Student: The target is a bacterial DUF4288 domain-containing protein, with this sequence: MTYSKNVAPYGWYVASYLLRFVELDQSGNDDPEKRFISWENTVLIKAQNLDEAYDKTVEIALAATEPYKGGEDGVNMQWVFEGLTDILPIYEELGDGAEIMWAEYGPRKLRNIRKRIREKSEMYQ

The starting nanobody is: DVQLVESGGGLVQPGGSLRLSCAASGFTFSTYSMSWFRQAPGKEREFIGAIFKYTGLTYYAVSEKGRFTISRDNSKNTLYLQMNSLRPEDTAVYYCAASRRVLPTGLESEYDYWGQGTLVTVSS

Modelled complex:
């Protein structure tokens, strides 16, 4: 079977995007050397094509970035949208065991491959 | 020709409510994100909020959160602004605007089309 790359045959995409936490009144919020807390979210997107899926993901991310006042002193805060980190078509029908995301890593020592493994008891929040 | 026509403005007492409408024609409404802006006398035009084209999610300026609700009806090519608990400082000309892009929400240069505005006066 021939697949069209970047086309989801069942209309589902998986997308990830990055938000950066900013206290708006601090200096240096545009300094690339300054350290910020960041959050990466991964979402399922129903769309007719990759361009639509991308745009829907941007809408979801932007809806999460309303500025707000926090803490006792009403500090001006905002999660700032930085962009998508990934978007992939899902080639399988959604269901138990469907592959929705994949990544290839370059050659690594076996011990370093194993360092990423977590035990079942470590998966609890 | 593309048109955005606001309606529903008028005189209202403090604490009252109004619903503004923005009727769109000449473009495919459902493929545009829509926003409301306002301009009070002697002030710069101010972003109120947006409603996005694909998800229908909304984004509001912090000062307007909770009192104003943006909605759209793609079958009627119409954008709405429900305004509750109105205050004299809400007195302004209210504008709708349309953008085909998914963009940061407050920059006027991001919008392709603008309405002519409808006046809302909040006074006792």
């Amino acid at each position: 079977m021939t697949y069209s790359k970047n086309v989801a045959p069942y209309g589902w995409y998986v997308a990830s995007y990055l938000l950066r936490f900013v206290e708006l009144d601090q200096s240096g919020n545009d300094d690339p050397e300054k350290r910020f807390i960041s959050w990466e979210n991964t979402v399922l997107i129903k769309a007719q094509n990759l361009d639509e899926a991308y745009d829907k993901t941007v809408e979801i991310a932007l809806a999460a970035t309303e500025p707000y006042k926090g803490g006792e002193d009403g500090v001006n805060m905002q999660w700032v949208f930085e962009g998508l980190t990934d978007i992939l078509p899902i080639y399988e029908e959604l269901g138990d065991g469907a592959e929705i995301m994949w990544a290839e890593y370059g050659p690594r020592k076996l011990r370093n491959i194993r360092k990423r493994i977590r035990e079942k008891s470590e998966m609890y929040q | 020709d593309v048109q955005l026509v606001e309606s529903g403005g008028g005189l209202v007492q403090p604490g009252g409510s109004l619903r503004l409408s923005c009727a769109a024609s000449g473009f495919t409404f459902s493929t545009y994100s829509m926003s409301w802006f306002r301009q009070a006398p002697g002030k710069e035009r101010e972003f109120i909020g947006a409603i996005f084209k694909y998800t229908g999610l909304t984004y509001y300026a912090v000062s307007e959160k909770g009192r104003f609700t943006i909605s759209r009806d793609n079958s009627k090519n119409t954008l709405y602004l429900q305004m509750n608990s109105l205050r004299p400082e809400d007195t302004a000309v209210y504008y709708c605007a349309a953008s085909r892009r998914v963009l940061p929400t407050g920059l006027e240069s991001e919008y392709d089309y603008w309405g002519q505005g409808t006046l809302v006066t909040v006074s006792s």

All structures and outcomes here are a model's predictions, with no experiment behind them.

Numbering each chain sequentially, what does the binder swap K53P do?

Tutor: It is expected to reduce affinity sharply. Lys53, in CDR2, hydrogen-bonds through its backbone to the target's Glu59, and with proline no reliable binding pose emerges. Proline lacks a backbone NH and restricts the chain's shape, so it may break that bond or distort the loop.

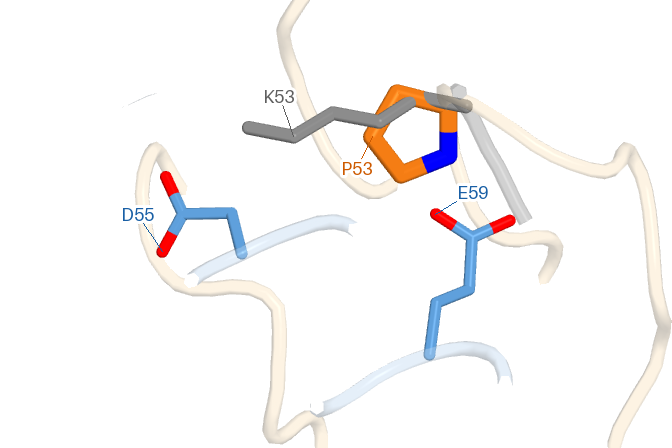
K53P near target Asp55 and Glu59, with the old side chain gray, the new one orange and target residues blue. Each close-up shows one of several predicted models, with close polar atoms joined by dashes; the discussion ignores those that don't recur across predictions.

Student: What about T55N?

Tutor: The calculation strongly disfavors it. The binder's Thr55 rests against target Lys56 and Glu59, hydrogen-bonding to the latter through both backbone and side chain. The asparagine variant cannot be placed with confidence, perhaps because its longer amide cannot reproduce the hydroxyl's geometry.

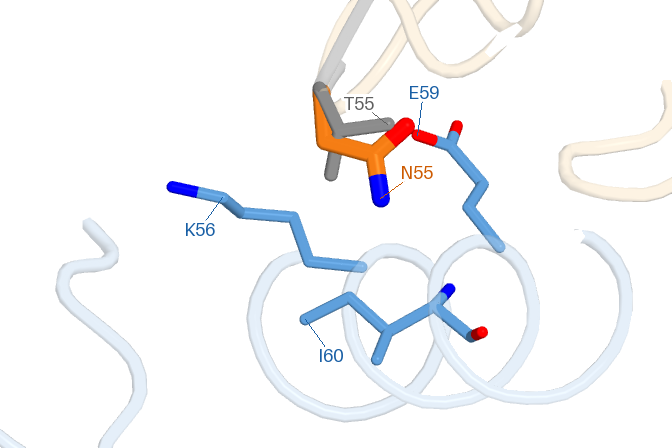
T55N overlaid on the earlier pose, with target Lys56, Glu59 and Ile60.

Student: And F52M?

Tutor: Predicted affinity is much lower. Phe52, in CDR2, lies against Glu59 and Leu62 on a target helix, while methionine leaves the pose uncertain. Both are hydrophobic, so the flat, rigid ring probably matters.

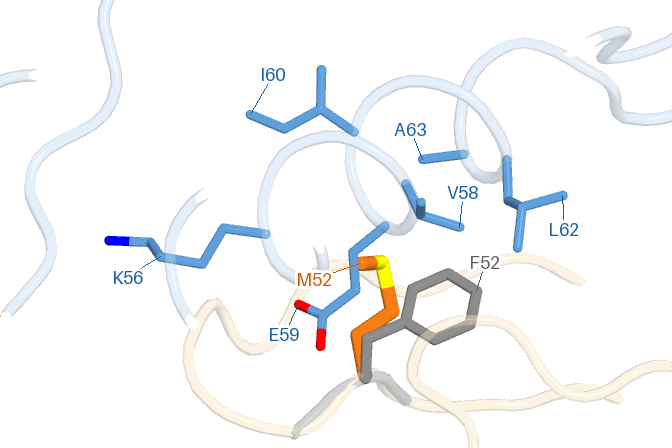
F52M overlaid on the earlier pose, with target residues including Glu59, Leu62 and Ala63.

Student: How does L57F+L103S fare?

Tutor: It is far less likely to bind, by the model. The binder's Leu57 nestles against target Ile60 and Ala63, whereas Leu103, in CDR3, only grazes target Leu62. No convincing complex forms after the swaps. Phenylalanine may crowd position 57, but this step cannot separate the two effects.

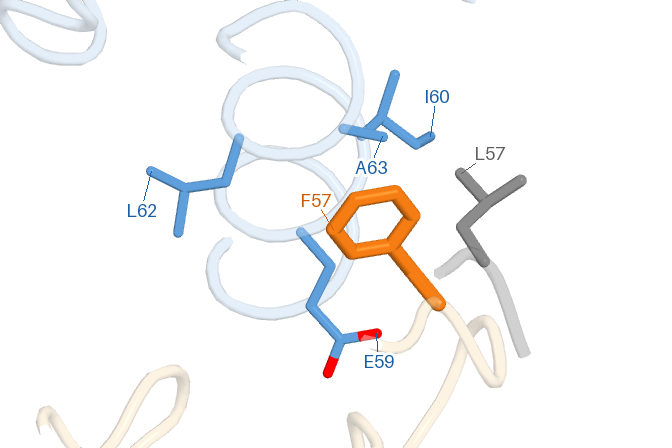
L57F beside target Glu59, Ile60, Leu62 and Ala63.

Student: What happens with V102Y?

Tutor: It is expected to hurt badly. Val102, in CDR3, touches the target's Asp55, Val58 and Glu59, and tyrosine yields no dependable pose. A large ring may not fit where this version of the loop holds a small, branched side chain.

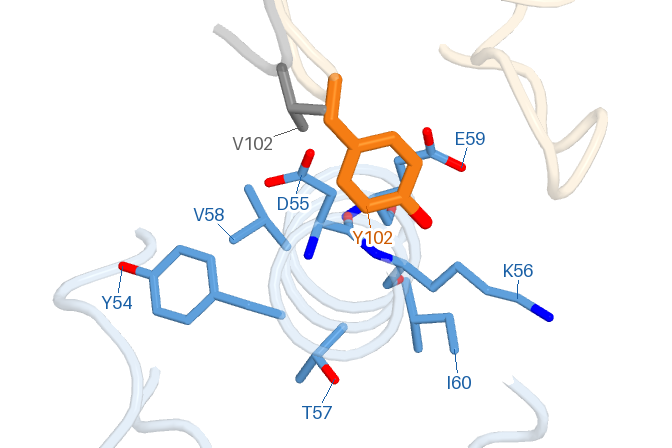
V102Y overlaid on the earlier pose, with target residues including Asp55, Val58 and Glu59.

Student: And V102F, without the hydroxyl?

Tutor: Predicted affinity is again far lower. Valine's contacts with the helix give way to an unresolved pose, which suggests that the ring's bulk, more than the hydroxyl, is the difficulty here.

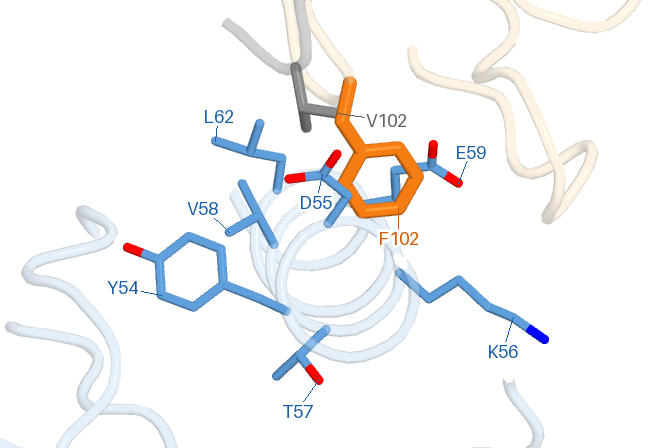
V102F overlaid on the earlier pose, with target residues including Asp55, Val58, Glu59 and Leu62.

Student: What does Y54V do?

Tutor: It is heavily disfavored by the calculation. The binder's Tyr54, in CDR2, spreads across target Glu52, Asp55, Lys56 and Glu59, and its backbone bonds to Glu59. With valine, the model settles on no clear arrangement. Valine is probably too short to cover the carbon stems of those charged side chains.

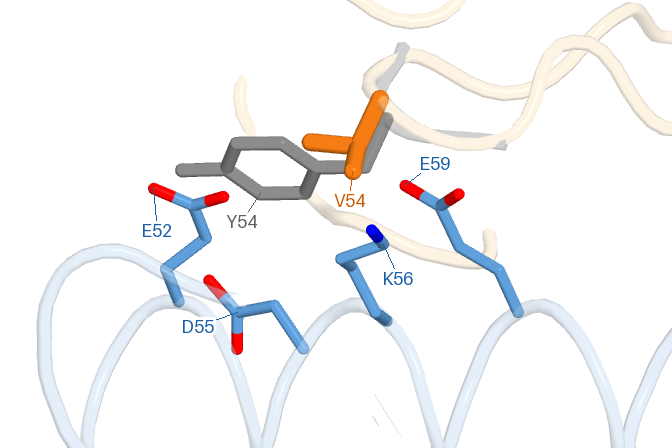
Y54V overlaid on the earlier pose, with target Glu52, Asp55, Lys56 and Glu59.

Student: How about P104G?

Tutor: It is expected to enhance affinity, and this variant replaces the starting design as the baseline. Neither proline nor glycine at this CDR3 position keeps a contact with the target, so contacts do not explain the gain. Glycine may let the loop adopt a shape that proline forbids.

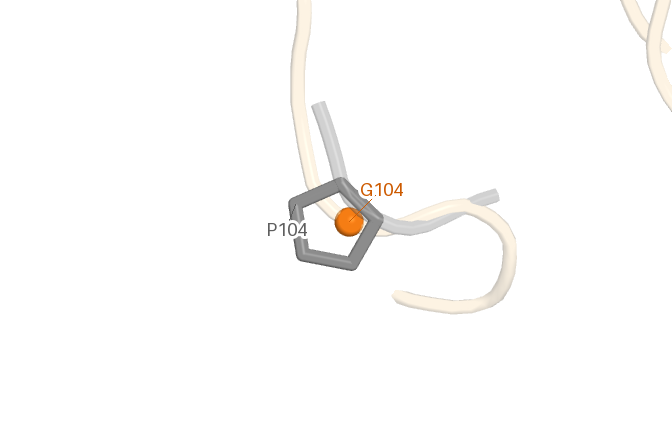
P104G, with no target residue near enough to draw.

Student: What comes of adding S99I+T105L?

Tutor: Predicted affinity is higher, so both swaps join the baseline. Neither CDR3 position touches the target consistently, before or after. Nearby, the binder's Leu103 gains contact with target Val58 and Phe81, while its Val102 loses contact with target Glu59. The more hydrophobic pair may rearrange the loop, though neither swap can be credited alone.

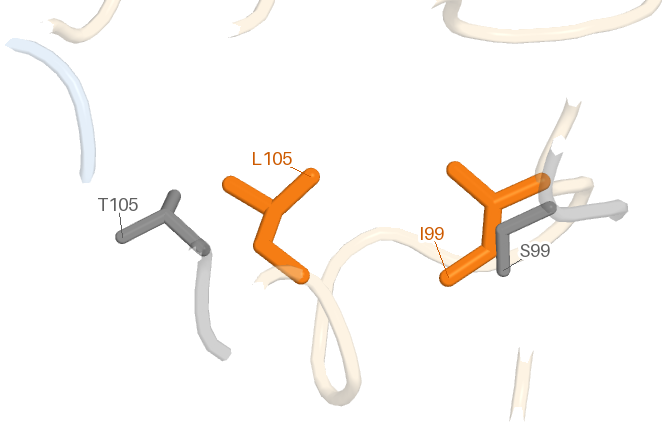
S99I+T105L, with no target residue close enough to show.

Student: What about L103S by itself?

Tutor: Predicted affinity is about the same, and the baseline keeps leucine. Serine gives up the packing against target Val58 and Phe81, and the binder's framework Tyr60 stops packing against target Glu66. Those contacts therefore seem dispensable, and Leu103's packing probably does not explain the previous gain.

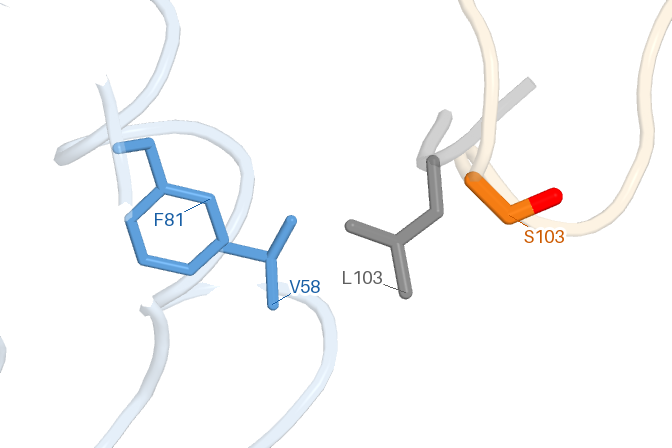
L103S beside target Val58 and Phe81.

Student: How does F52M fare on this baseline?

Tutor: It is still expected to reduce affinity greatly. The binder's Phe52 now covers target Glu59, Leu62 and Ala63, but methionine retains only Glu59. Packing between binder Tyr60 and target Glu66 also disappears. Since that loss is tolerated in the previous step, the uncovered hydrophobic patch is the likelier cause.

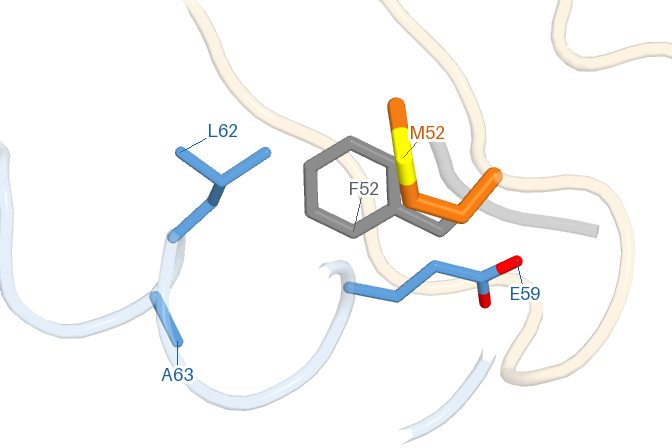
F52M beside target Glu59, Leu62 and Ala63.

Student: And F52N?

Tutor: By the model, binding is much less likely. The ring's contacts with target Glu59, Leu62 and Ala63 give way to an uncertain pose. Small, polar asparagine seems a poor partner for that largely nonpolar surface.

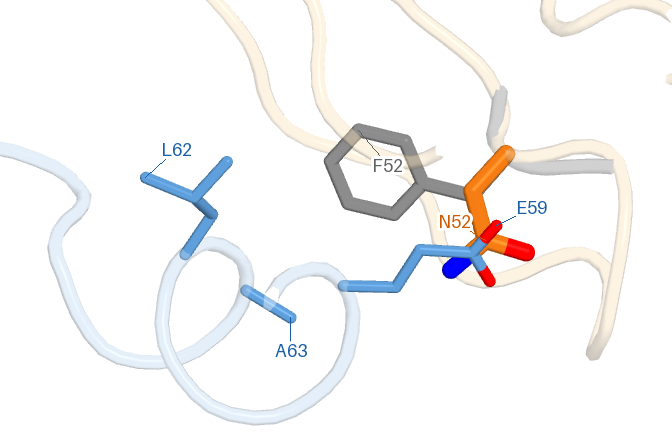
F52N overlaid on the earlier pose, with target Glu59, Leu62 and Ala63.

Student: What does V102F do with the altered CDR3?

Tutor: The calculation is roughly indifferent, so valine stays. Valine touches target Val58, whereas phenylalanine meets target Leu62. The binder's Leu105 also reaches Leu62, while its Leu103 leaves target Val58 and Phe81. The altered loop apparently accommodates a ring that the starting loop cannot, so a swap's effect can depend on its neighbors.

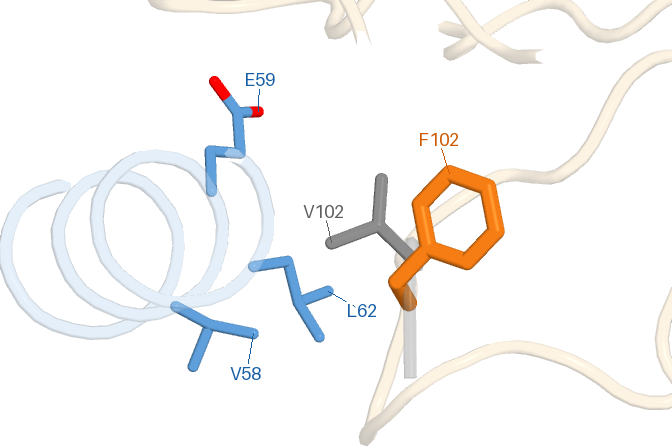
V102F beside target Val58, Glu59 and Leu62.

Student: What about F52N+K53H?

Tutor: The pair is expected to hurt severely. In the baseline, Phe52 covers target Glu59, Leu62 and Ala63, and the binder's Lys53 backbone bonds to Glu59. The variant has no trustworthy pose. F52N is already strongly disfavored alone, so histidine's own effect is unknown, except that it brings no rescue.

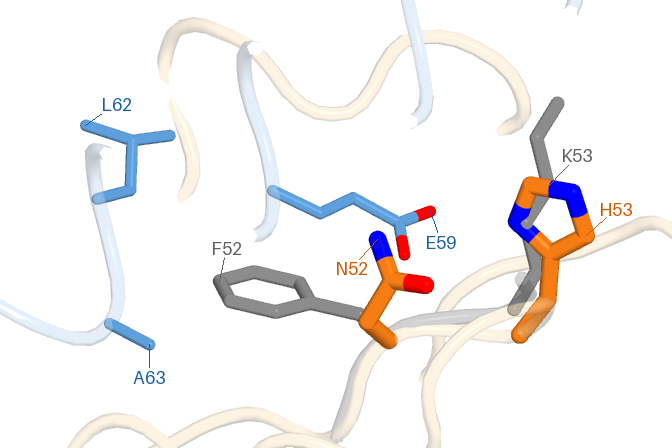
F52N+K53H overlaid on the earlier pose, with target Glu59, Leu62 and Ala63.

Student: How does G106F turn out?

Tutor: It is favored by the calculation and enters the baseline. Neither residue at this CDR3 position holds a lasting target contact. Elsewhere, binder Tyr59 gains packing with target Pro67, and binder Arg101 with target Asp55, while binder Leu103 lets go of target Val58 and Phe81. The benefit looks indirect, perhaps because replacing flexible glycine steadies the loop.

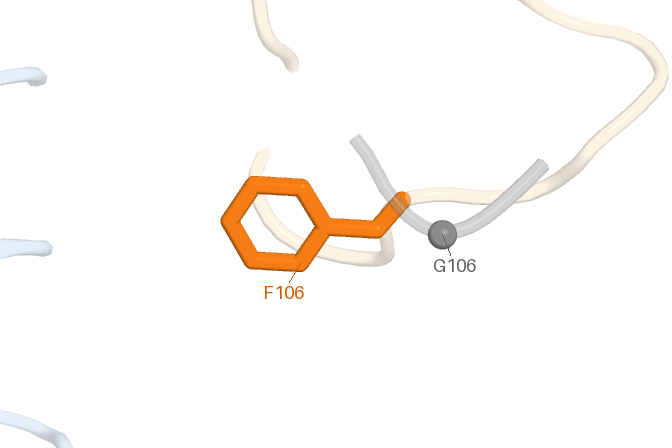
G106F, with no target residue near enough to draw.

Student: And F52K?

Tutor: Predicted affinity is far lower, so the baseline stands. Phenylalanine sits against target Glu59, Leu62 and Ala63, but the lysine variant finds no secure placement. Although lysine could in principle pair with the glutamate, a flexible, charged chain seems no substitute for the ring.

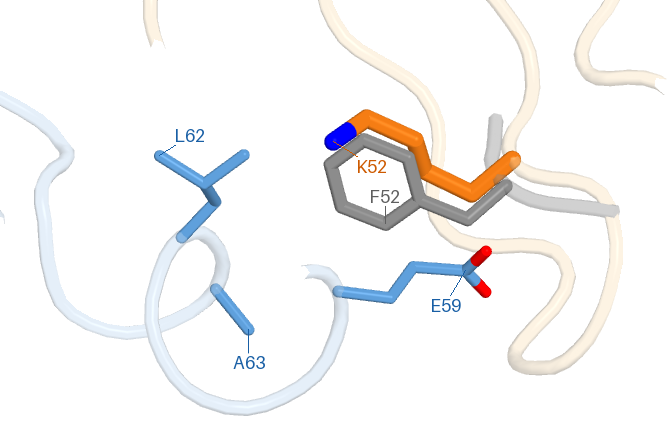
F52K beside target Glu59, Leu62 and Ala63.

Student: Which design comes out best overall?

Tutor: The one carrying S99I+P104G+T105L+G106F. Its predicted affinity is much higher than the starting design's, and its interface is modelled with moderate confidence. Its sequence is: DVQLVESGGGLVQPGGSLRLSCAASGFTFSTYSMSWFRQAPGKEREFIGAIFKYTGLTYYAVSEKGRFTISRDNSKNTLYLQMNSLRPEDTAVYYCAAIRRVLGLFLESEYDYWGQGTLVTVSS

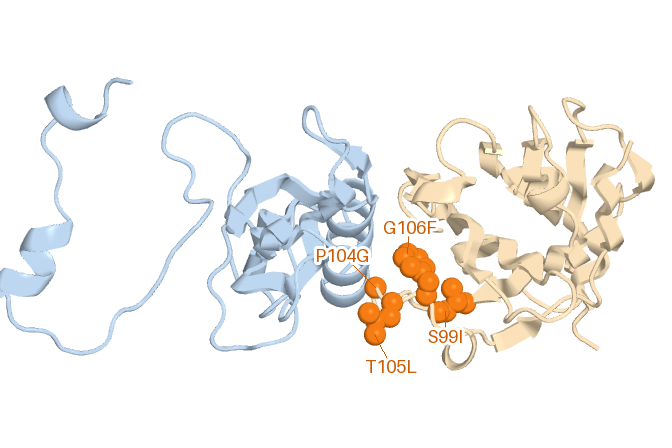
The final complex, with the target pale blue, the binder pale orange and side chains that differ from the start as orange spheres.

Student: So what does this target want from a binder?

Tutor: The predictions favor a CDR2 fitted closely to the helix around target Glu59. On the binder, that means a phenylalanine ring at 52 over target Leu62 and Ala63, a broad tyrosine at 54 across the charged side chains, and threonine's small hydroxyl side chain at 55. The backbones of Tyr54 and Thr55 also bond to target Glu59. The binder's Leu57 supplies hydrophobic contact with target Ile60 and Ala63, though it is never varied alone.

Beyond the helix, binder Tyr59, Tyr60 and Val62 meet the target loop from Thr65 to Pro67, and Tyr59 hydrogen-bonds to target Gln78. Back on the helix, binder Arg101 forms a salt bridge with target Asp55. No swap tests these positions.

In CDR3, the calculation favors glycine at 104, isoleucine at 99 together with leucine at 105, and phenylalanine at 106, probably for their effect on loop shape. It argues against methionine, asparagine or lysine at 52, proline at 53, valine at 54 and asparagine at 55. Valine suffices at 102, where an aromatic ring is predicted to be neutral at best and very costly in the starting loop.